Sequence changes in a minibinder against the cfoA ketoreductase domain

The target is the ketoreductase domain of chalcone synthase cfoA from Aspergillus candidus: GTVLITGGTGGLGAMLSRDIVHAHGAKSLLLVSRSGIEATGARELYDELRSANAAVRVEACDVSDRAQLAALLDNHNHHQYPPITTVIHCAGVVSDAFLGSQTPERVSSVLRPKVDAAWNLHDLVPDTVRSFVLFSSYVSVLGNEGQAAYSAGNAFLDALARFRVARGLPALSLAWGPWA

The starting design is a 93-residue minibinder: SRFDHYKDEDALWAVRQIWRNSNFRSDNREEAVNFLEASADAYEEIGDRIAEDGEYEELADLFYNGADIFRELAEEVEDPDVDLEELDRFMRR

Predicted structure:
Amino acid sequence: GTVLITGGTGGLGAMLSRDIVHAHGAKSLLLVSRSGIEATGARELYDELRSANAAVRVEACDVSDRAQLAALLDNHNHHQYPPITTVIHCAGVVSDAFLGSQTPERVSSVLRPKVDAAWNLHDLVPDTVRSFVLFSSYVSVLGNEGQAAYSAGNAFLDALARFRVARGLPALSLAWGPWA
Amino acid sequence: SRFDHYKDEDALWAVRQIWRNSNFRSDNREEAVNFLEASADAYEEIGDRIAEDGEYEELADLFYNGADIFRELAEEVEDPDVDLEELDRFMRR
């Protein structure tokens, strides 16, 4: 089946897509990020994975926007690509530089995109999914409000994974950071 | 249901994970209180967002219960008569 990787064009997502193709033999990948193929390094990643015989697509999609995610999934079904069987959510990983350089006025400016993205994936991905992996990040953040919001977002990902397991759905929440 | 068990134990477990992993220091009471109150506000907002859907009240309750725990901890940490070493030991169990 198809492996959907959010945040798949850079950082952790790019590293995981390489591992999946080179070590585990995945054949169909759908990599999404806000910038898609225009993201830094995305074309090189695409060419590398294609050269390793993966059927790779790179799409621009803001997964925290429910309509954009729904459109992406509808398009996948209309083109009759192999059904999505694995979801790896890496788009919730945010760099220290981004958070440290911004002073959000409200908790919601940090939390809501993280919550909405994972919730939209939970709500919209099909029952063919057998693996649903949520990555959280460890980020050094200045100010108590920023750290609180970031920790609450990570707690939400953990709670969503447990909620899915309790309902008989696949889920795994993994912390990623400088120690991983 | 399976989720009735989660409402009490999972909320406390989640709060303990944040306590263990936070960058605040217990020797600065004002900073610790600010972090705990901000954590309560964040949990409440997540609960509110989940509750908008109406079908996931058990998951929302996890976050509302966590917010209550954070506020209670903030009150304890702010109280100069509370033994912070003993509280920290309890939270790290």
């Amino acid at each position: 089946g198809t492996v959907l990787i959010t945040g798949g064009t850079g950082g952790l997502g790019a590293m995981l897509s390489r591992d999946i193709v080179h070590a585990h033999g995945a054949k169909s990948l759908l990599l999404v990020s806000r910038s898609g193929i225009e993201a830094t390094g995305a074309r090189e990643l695409y060419d590398e994975l294609r050269s390793a015989n993966a059927a790779v697509r790179v799409e621009a999609c803001d997964v925290s926007d429910r309509a954009q995610l729904a459109a992406l999934l509808d398009n996948h079904n209309h083109h009759q690509y192999p059904p999505i069987t694995t979801v790896i959510h890496c788009a919730g990983v945010v760099s220290d530089a981004f958070l440290g350089s911004q002073t959000p006025e409200r908790v919601s400016s940090v939390l809501r995109p993280k919550v909405d993205a994972a919730w939209n994936l939970h709500d919209l991905v099909p029952d063919t999914v057998r693996s649903f992996v949520l990555f959280s990040s460890y980020v050094s953040v200045l100010g108590n409000e920023g750290q609180a919001a970031y920790s609450a977002g990570n707690a939400f990902l953990d709670a969503l994974a447990r909620f899915r397991v309790a309902r008989g759905l696949p889920a795994l929440s993994l912390a990623w950071g400088p120690w991983a | 249901s399976r989720f009735d068990h989660y409402k009490d134990e999972d909320a406390l477990w989640a709060v303990r994970q944040i306590w263990r992993n936070s960058n605040f220091r217990s020797d600065n009471r004002e900073e610790a209180v600010n972090f705990l109150e901000a954590s309560a506000d964040a949990y409440e907002e997540i609960g509110d967002r989940i509750a908008e859907d109406g079908e996931y009240e058990e998951l929302a309750d996890l976050f509302y219960n966590g917010a209550d725990i954070f506020r209670e901890l903030a009150e304890e940490v702010e109280d100069p008569d509370v033994d912070l070493e003993e509280l920290d030991r309890f939270m790290r169990r």

The site on the target is mostly helical. Its alanines A148, A152, A155 and A159 form a nonpolar surface with V115, W119, F156 and F163, accompanied by the charged R112, D116, D158 and R162. The binder meets it with three helices and a loop, and every mutation below is in the binder. All structures are predicted, and each mutation's effect is inferred from those predictions rather than measured.

The first mutant combines E45R and I46L in helix 2 and is predicted to be harmful. In the starting design, E45 rests against target S108, while I46 sits among target L111, V115, A152 and F156. The mutant cannot be placed reliably on the target, so its contacts are unknown, and either change could be responsible. The start remains the running best.

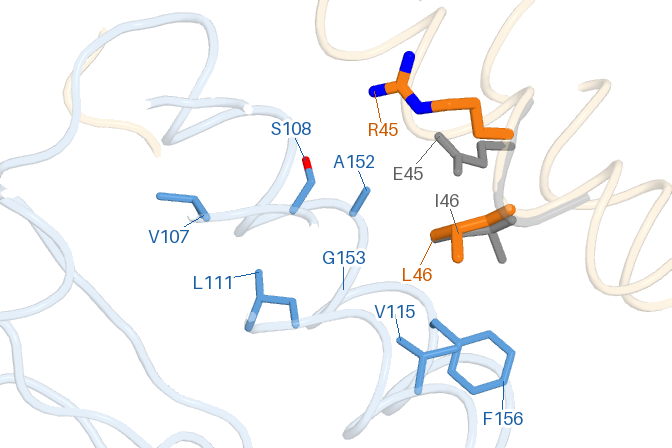
Binder mutations I46L and E45R near target S108, L111, V115, A152 and F156, with old side chains gray, new ones orange and target residues blue. Dashes in these pictures mark polar contacts in a single prediction; the text follows the consensus of the predictions, so the two can differ.

R49W, in helix 2, is computed to be slightly favorable. The arginine forms a salt bridge with target D116 but also lies close to the positive charge of target R112. Tryptophan instead lies across target S108, L111, R112 and V115. Broader packing and relief from repulsion may just outweigh losing the salt bridge and a hydrogen bond between binder D53 and target W119. R49W is carried forward.

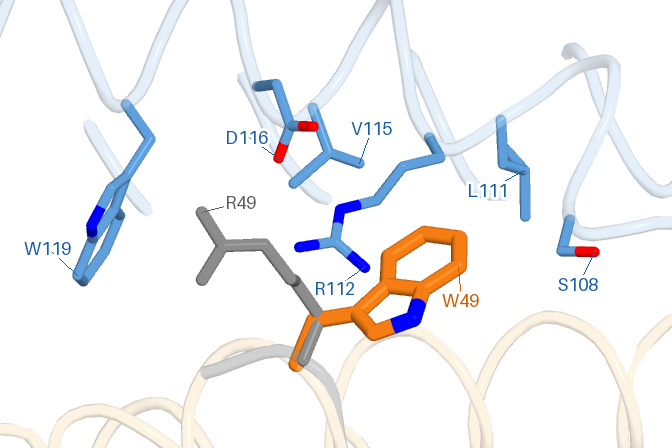
Binder R49W with target S108, L111, R112, V115 and D116.

I46L on its own is predicted to be harmful and is not kept. Again there is no dependable model of the complex. Leucine matches isoleucine in size but branches farther from the backbone, so the patch around target V115, A152 and F156 seems to select for shape as well as nonpolar character.

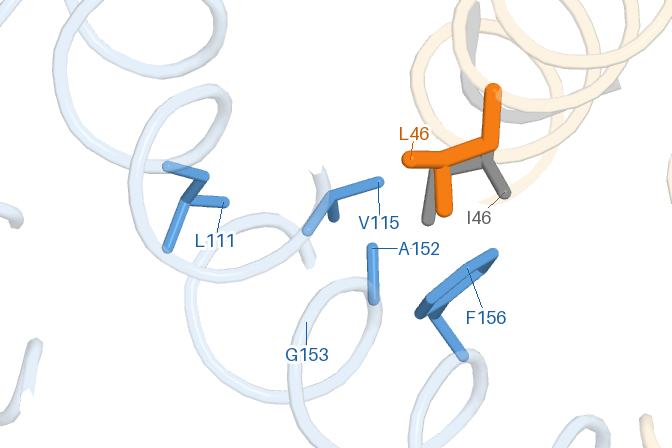
Binder I46L with target L111, V115, A152 and F156.

Together, A14L in helix 1 and S39Q in helix 2 are computed to be strongly favorable. A14 has no consistent partner, whereas leucine reaches target A155. Glutamine settles against target A148, which serine only grazes. Binder W13 also gains contact with target A159, although some helix 2 packing is lost. Longer side chains plausibly fill space above the target's small alanines, but this mutant cannot divide the credit. Both mutations join the running best.

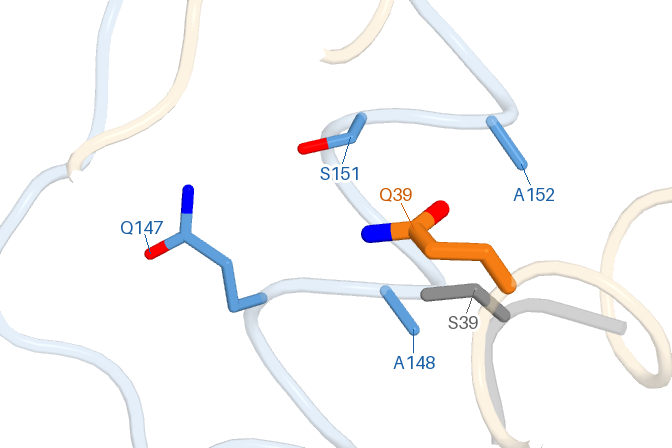
Binder S39Q with target Q147, A148, S151 and A152.

D10E, in helix 1, is predicted to be harmful, though with some doubt. Both acids form a salt bridge with target R162. Elsewhere, binder L59 loses its packing against target W119 and A159, while binder I50 and D53 pick up W119. The longer acid may shift how the binder sits, and D10 stays.

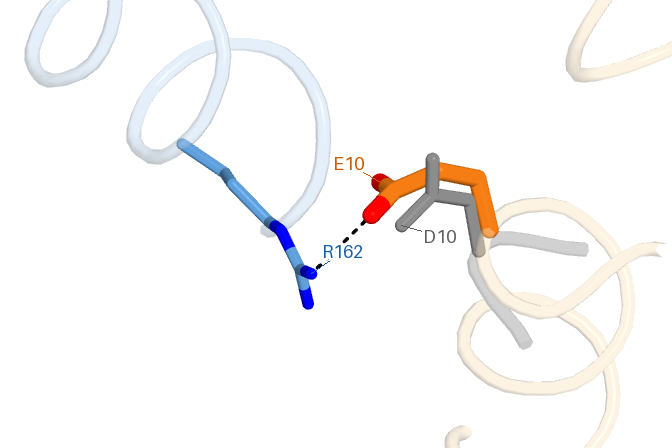
Binder D10E with target R162.

The helix 2 pair Q39F and W49E is computed to be strongly unfavorable. Beforehand, Q39 contacts target A148 and W49 covers target L111, R112 and V115. Afterward, the binder's placement is too uncertain to interpret. Glutamate could suit that partly nonpolar patch poorly, particularly near the acidic target D116, or phenylalanine could fit badly. Neither is kept.

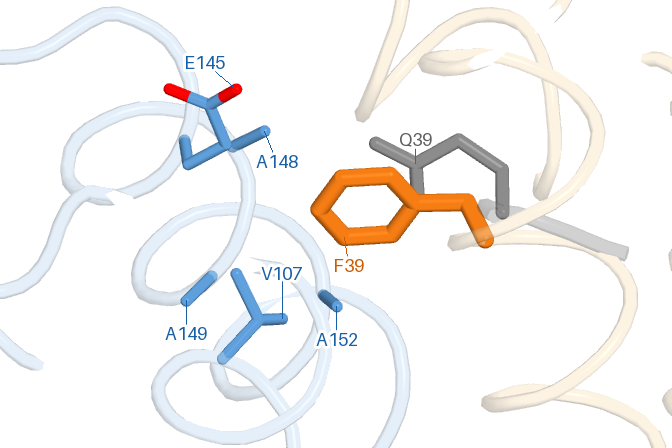
Binder Q39F, with the old binder overlaid on the new pose, beside target E145, A148, A149 and A152.

D53R, farther along helix 2, is predicted to be helpful. Aspartate only skims target W119. Arginine lies against that ring and forms a salt bridge with target D116, and binder I50 gains contact with the ring too. A long, positive side chain apparently suits a spot that offers both an aromatic face and an acid. This mutant becomes the running best.

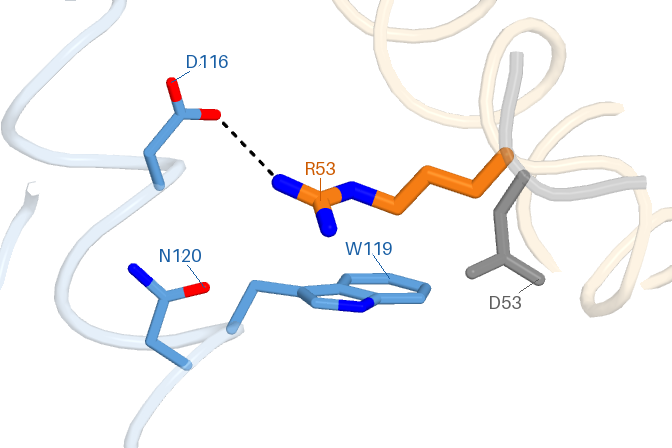
Binder D53R with target D116, W119 and N120.

Q39W is predicted to be harmless, with no clear gain. Tryptophan keeps the contact with target A148 and extends to target S151, while binder I50 loses target W119. There appears to be room for a large ring here, which casts suspicion on W49E in the earlier pair without proving it responsible. The running best is unchanged.

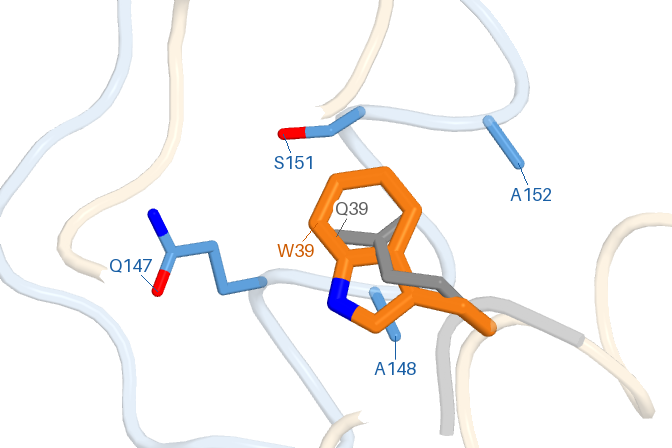
Binder Q39W with target Q147, A148, S151 and A152.

A mutant with N23G, in the loop after helix 1, and the reversions Q39S and W49R is computed to be slightly favorable. Glycine, like the asparagine, makes only glancing contact near target Y138, and serine gives up most of the contact with target A148. R49 recovers its salt bridge to target D116, along with its closeness to target R112. In helix 1, binder Q17, I18 and N21 gain packing against target A155, A152 and N154, respectively. A more flexible loop might let that helix settle, though no single change is isolated. All three are carried forward.

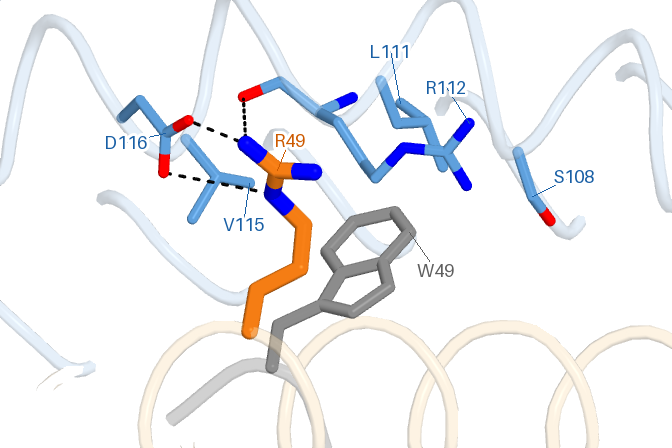
Binder W49R with target L111, R112, V115 and D116.

Combining G23H with L59T in helix 3 is predicted to be very harmful. Histidine adds hydrogen bonds involving target Y138 and Q147. L59 spans target W119 and F163, but the shorter, more polar threonine reaches only W119. Poorer coverage of these aromatic rings is a plausible cause, although replacing glycine could also strain the loop. The running best retains G23 and L59.

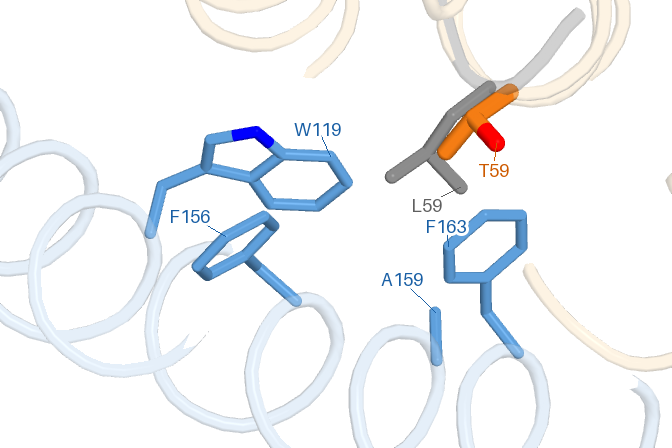
Binder L59T with target W119, F156, A159 and F163.

Q17Y in helix 1, with N34K and F35I in helix 2, is computed to be about neutral. Tyrosine keeps glutamine's contact with target A155, adds target N154 and hydrogen-bonds to target D158. Lysine lies more fully against target E145, and position 35 trades target Q147 and A148 for N144. These gains may be offset as binder D10 loses its salt bridge and binder N21 its hydrogen bond to target D158. None is adopted.

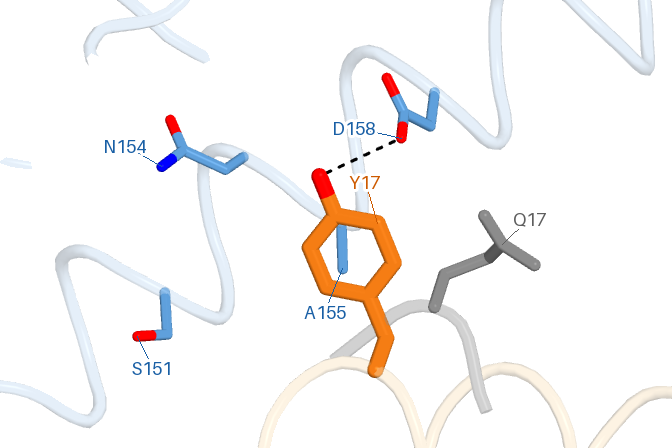
Binder Q17Y with target S151, N154, A155 and D158.

Near the end of helix 1, N21L is predicted to be harmless. Asparagine touches target N154 and hydrogen-bonds to target D158. Leucine's side chain cannot make that bond, but it rests against target Y138, N154 and A155, and binder R20 takes up D158 in a salt bridge. Binder R53 meanwhile loses its bridge to target D116. The exchange looks even, and N21 stays.

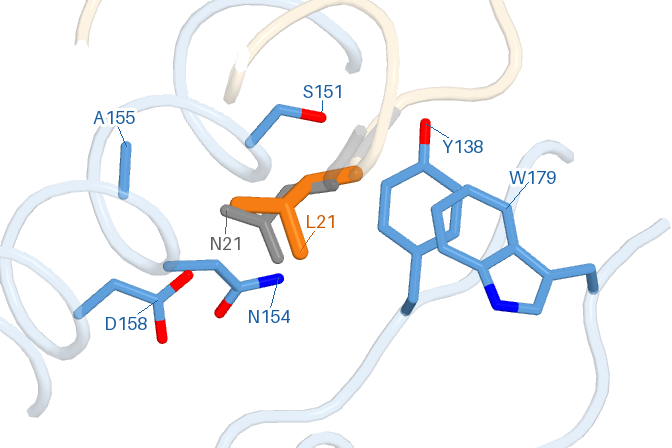
Binder N21L with target Y138, N154, A155 and D158.

The combination of W13L in helix 1 with A42L and E45N in helix 2 is computed to be neither favorable nor unfavorable. W13 covers target D158, A159 and R162, whereas leucine only brushes R162. Position 42 goes from marginal contact to packing against target V107, A148, A149 and A152, and position 45 moves from target S108 to L111. Gains on one helix may compensate for losses on the other. The running best stands.

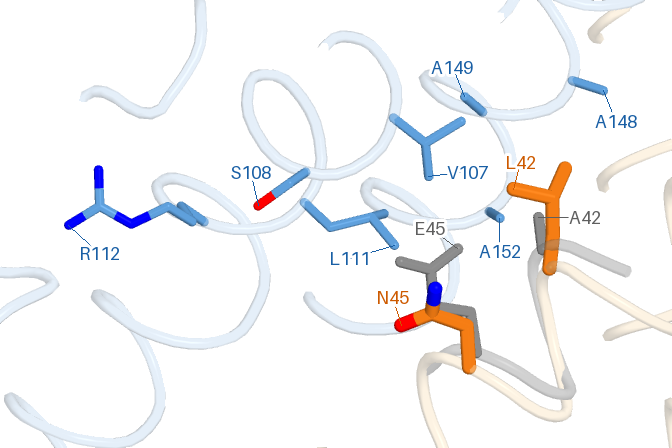
Binder A42L and E45N with target V107, S108, L111, A148, A149 and A152.

I18G, in helix 1, is predicted to be harmless. Isoleucine lies against target S151 and A152, and glycine keeps only a faint touch on the target. Binder F24 and R25 gain contacts with target G143 and L142, but the contacts do not clearly explain why removing a whole side chain costs so little. The mutation is not kept.

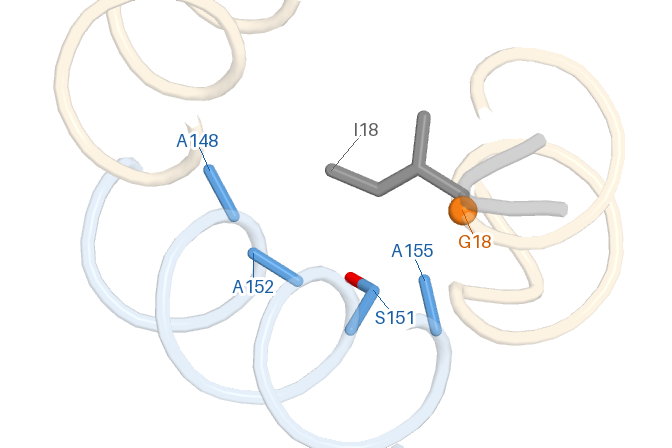
Binder I18G with target A148, S151, A152 and A155.

For W13D, the computed effect is neutral. Aspartate gives up tryptophan's broad packing and forms a salt bridge with target R162, while binder D10 loses its own bridge to that residue. The arginine seems simply to change partners. W13 remains in the running best.

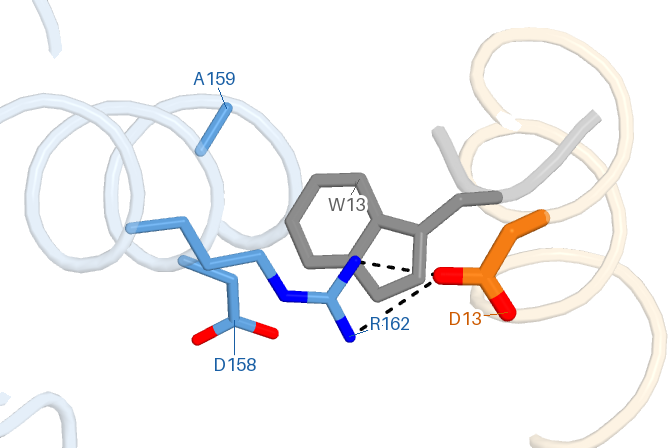
Binder W13D with target D158, A159 and R162.

F35E with E45R, both in helix 2, is predicted to be harmless. Phenylalanine's packing against target Q147 and A148 disappears, and arginine hardly reaches target S108, where glutamate rested. Neither original contact appears essential here, which fits I46L being the main problem in the first mutant. The pair is not carried forward.

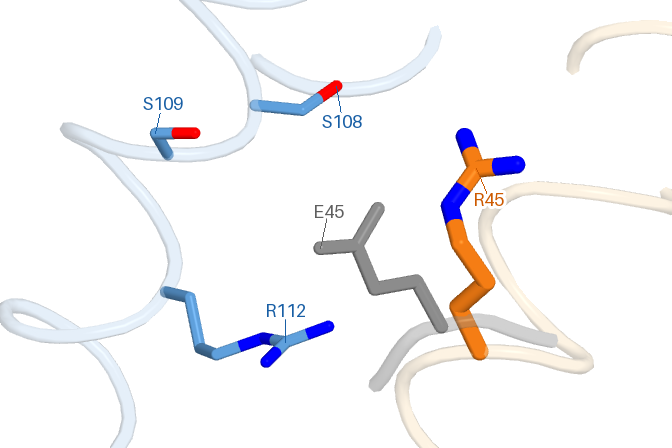
Binder E45R with target S108, S109 and R112.

The best design overall differs from the start by A14L, N23G and D53R, and is computed to be far more favorable: SRFDHYKDEDALWLVRQIWRNSGFRSDNREEAVNFLEASADAYEEIGDRIAERGEYEELADLFYNGADIFRELAEEVEDPDVDLEELDRFMRR

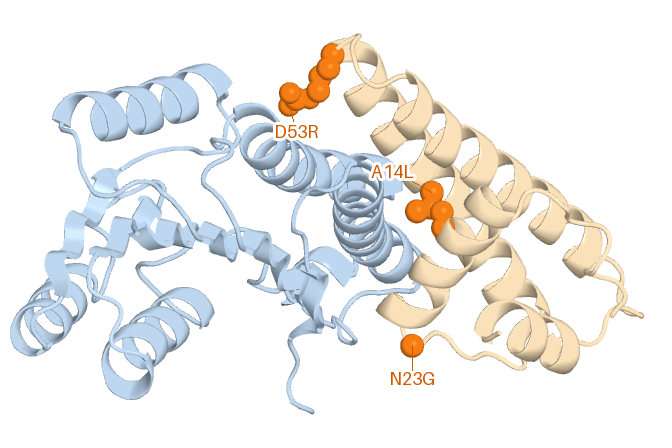
The whole final complex, with the target pale blue, the binder pale orange and the side chains that differ from the start as orange spheres.

The predictions favor a binder that covers the target's alanines and aromatic rings with well-fitted nonpolar side chains. Binder I46 sits on target V115, A152 and F156, and binder L59 spans target W119 and F163. Binder Y43, I50, Y56 and F63 complete this surface, although they are never varied. The largest gain comes with leucine at binder position 14 and glutamine at 39. Only the leucine survives in the best design, but it is never tested alone.

Among the binder's polar contacts, the predictions favor arginine at 53, beside target D116 and W119, and probably aspartate over glutamate at 10, facing target R162. Position 49 accepts arginine or tryptophan, and glycine at 23 belongs to a slightly favorable combination. Binder positions 13, 17, 18, 21, 34, 35, 39, 42 and 45 each tolerate some change, several only as tested in groups, and extra contacts there do not reliably improve predicted binding. The predictions argue against leucine at 46 and against the pairs Q39F with W49E and G23H with L59T, in which an acid at 49 and a small polar residue at 59 are the likelier, though unproven, liabilities.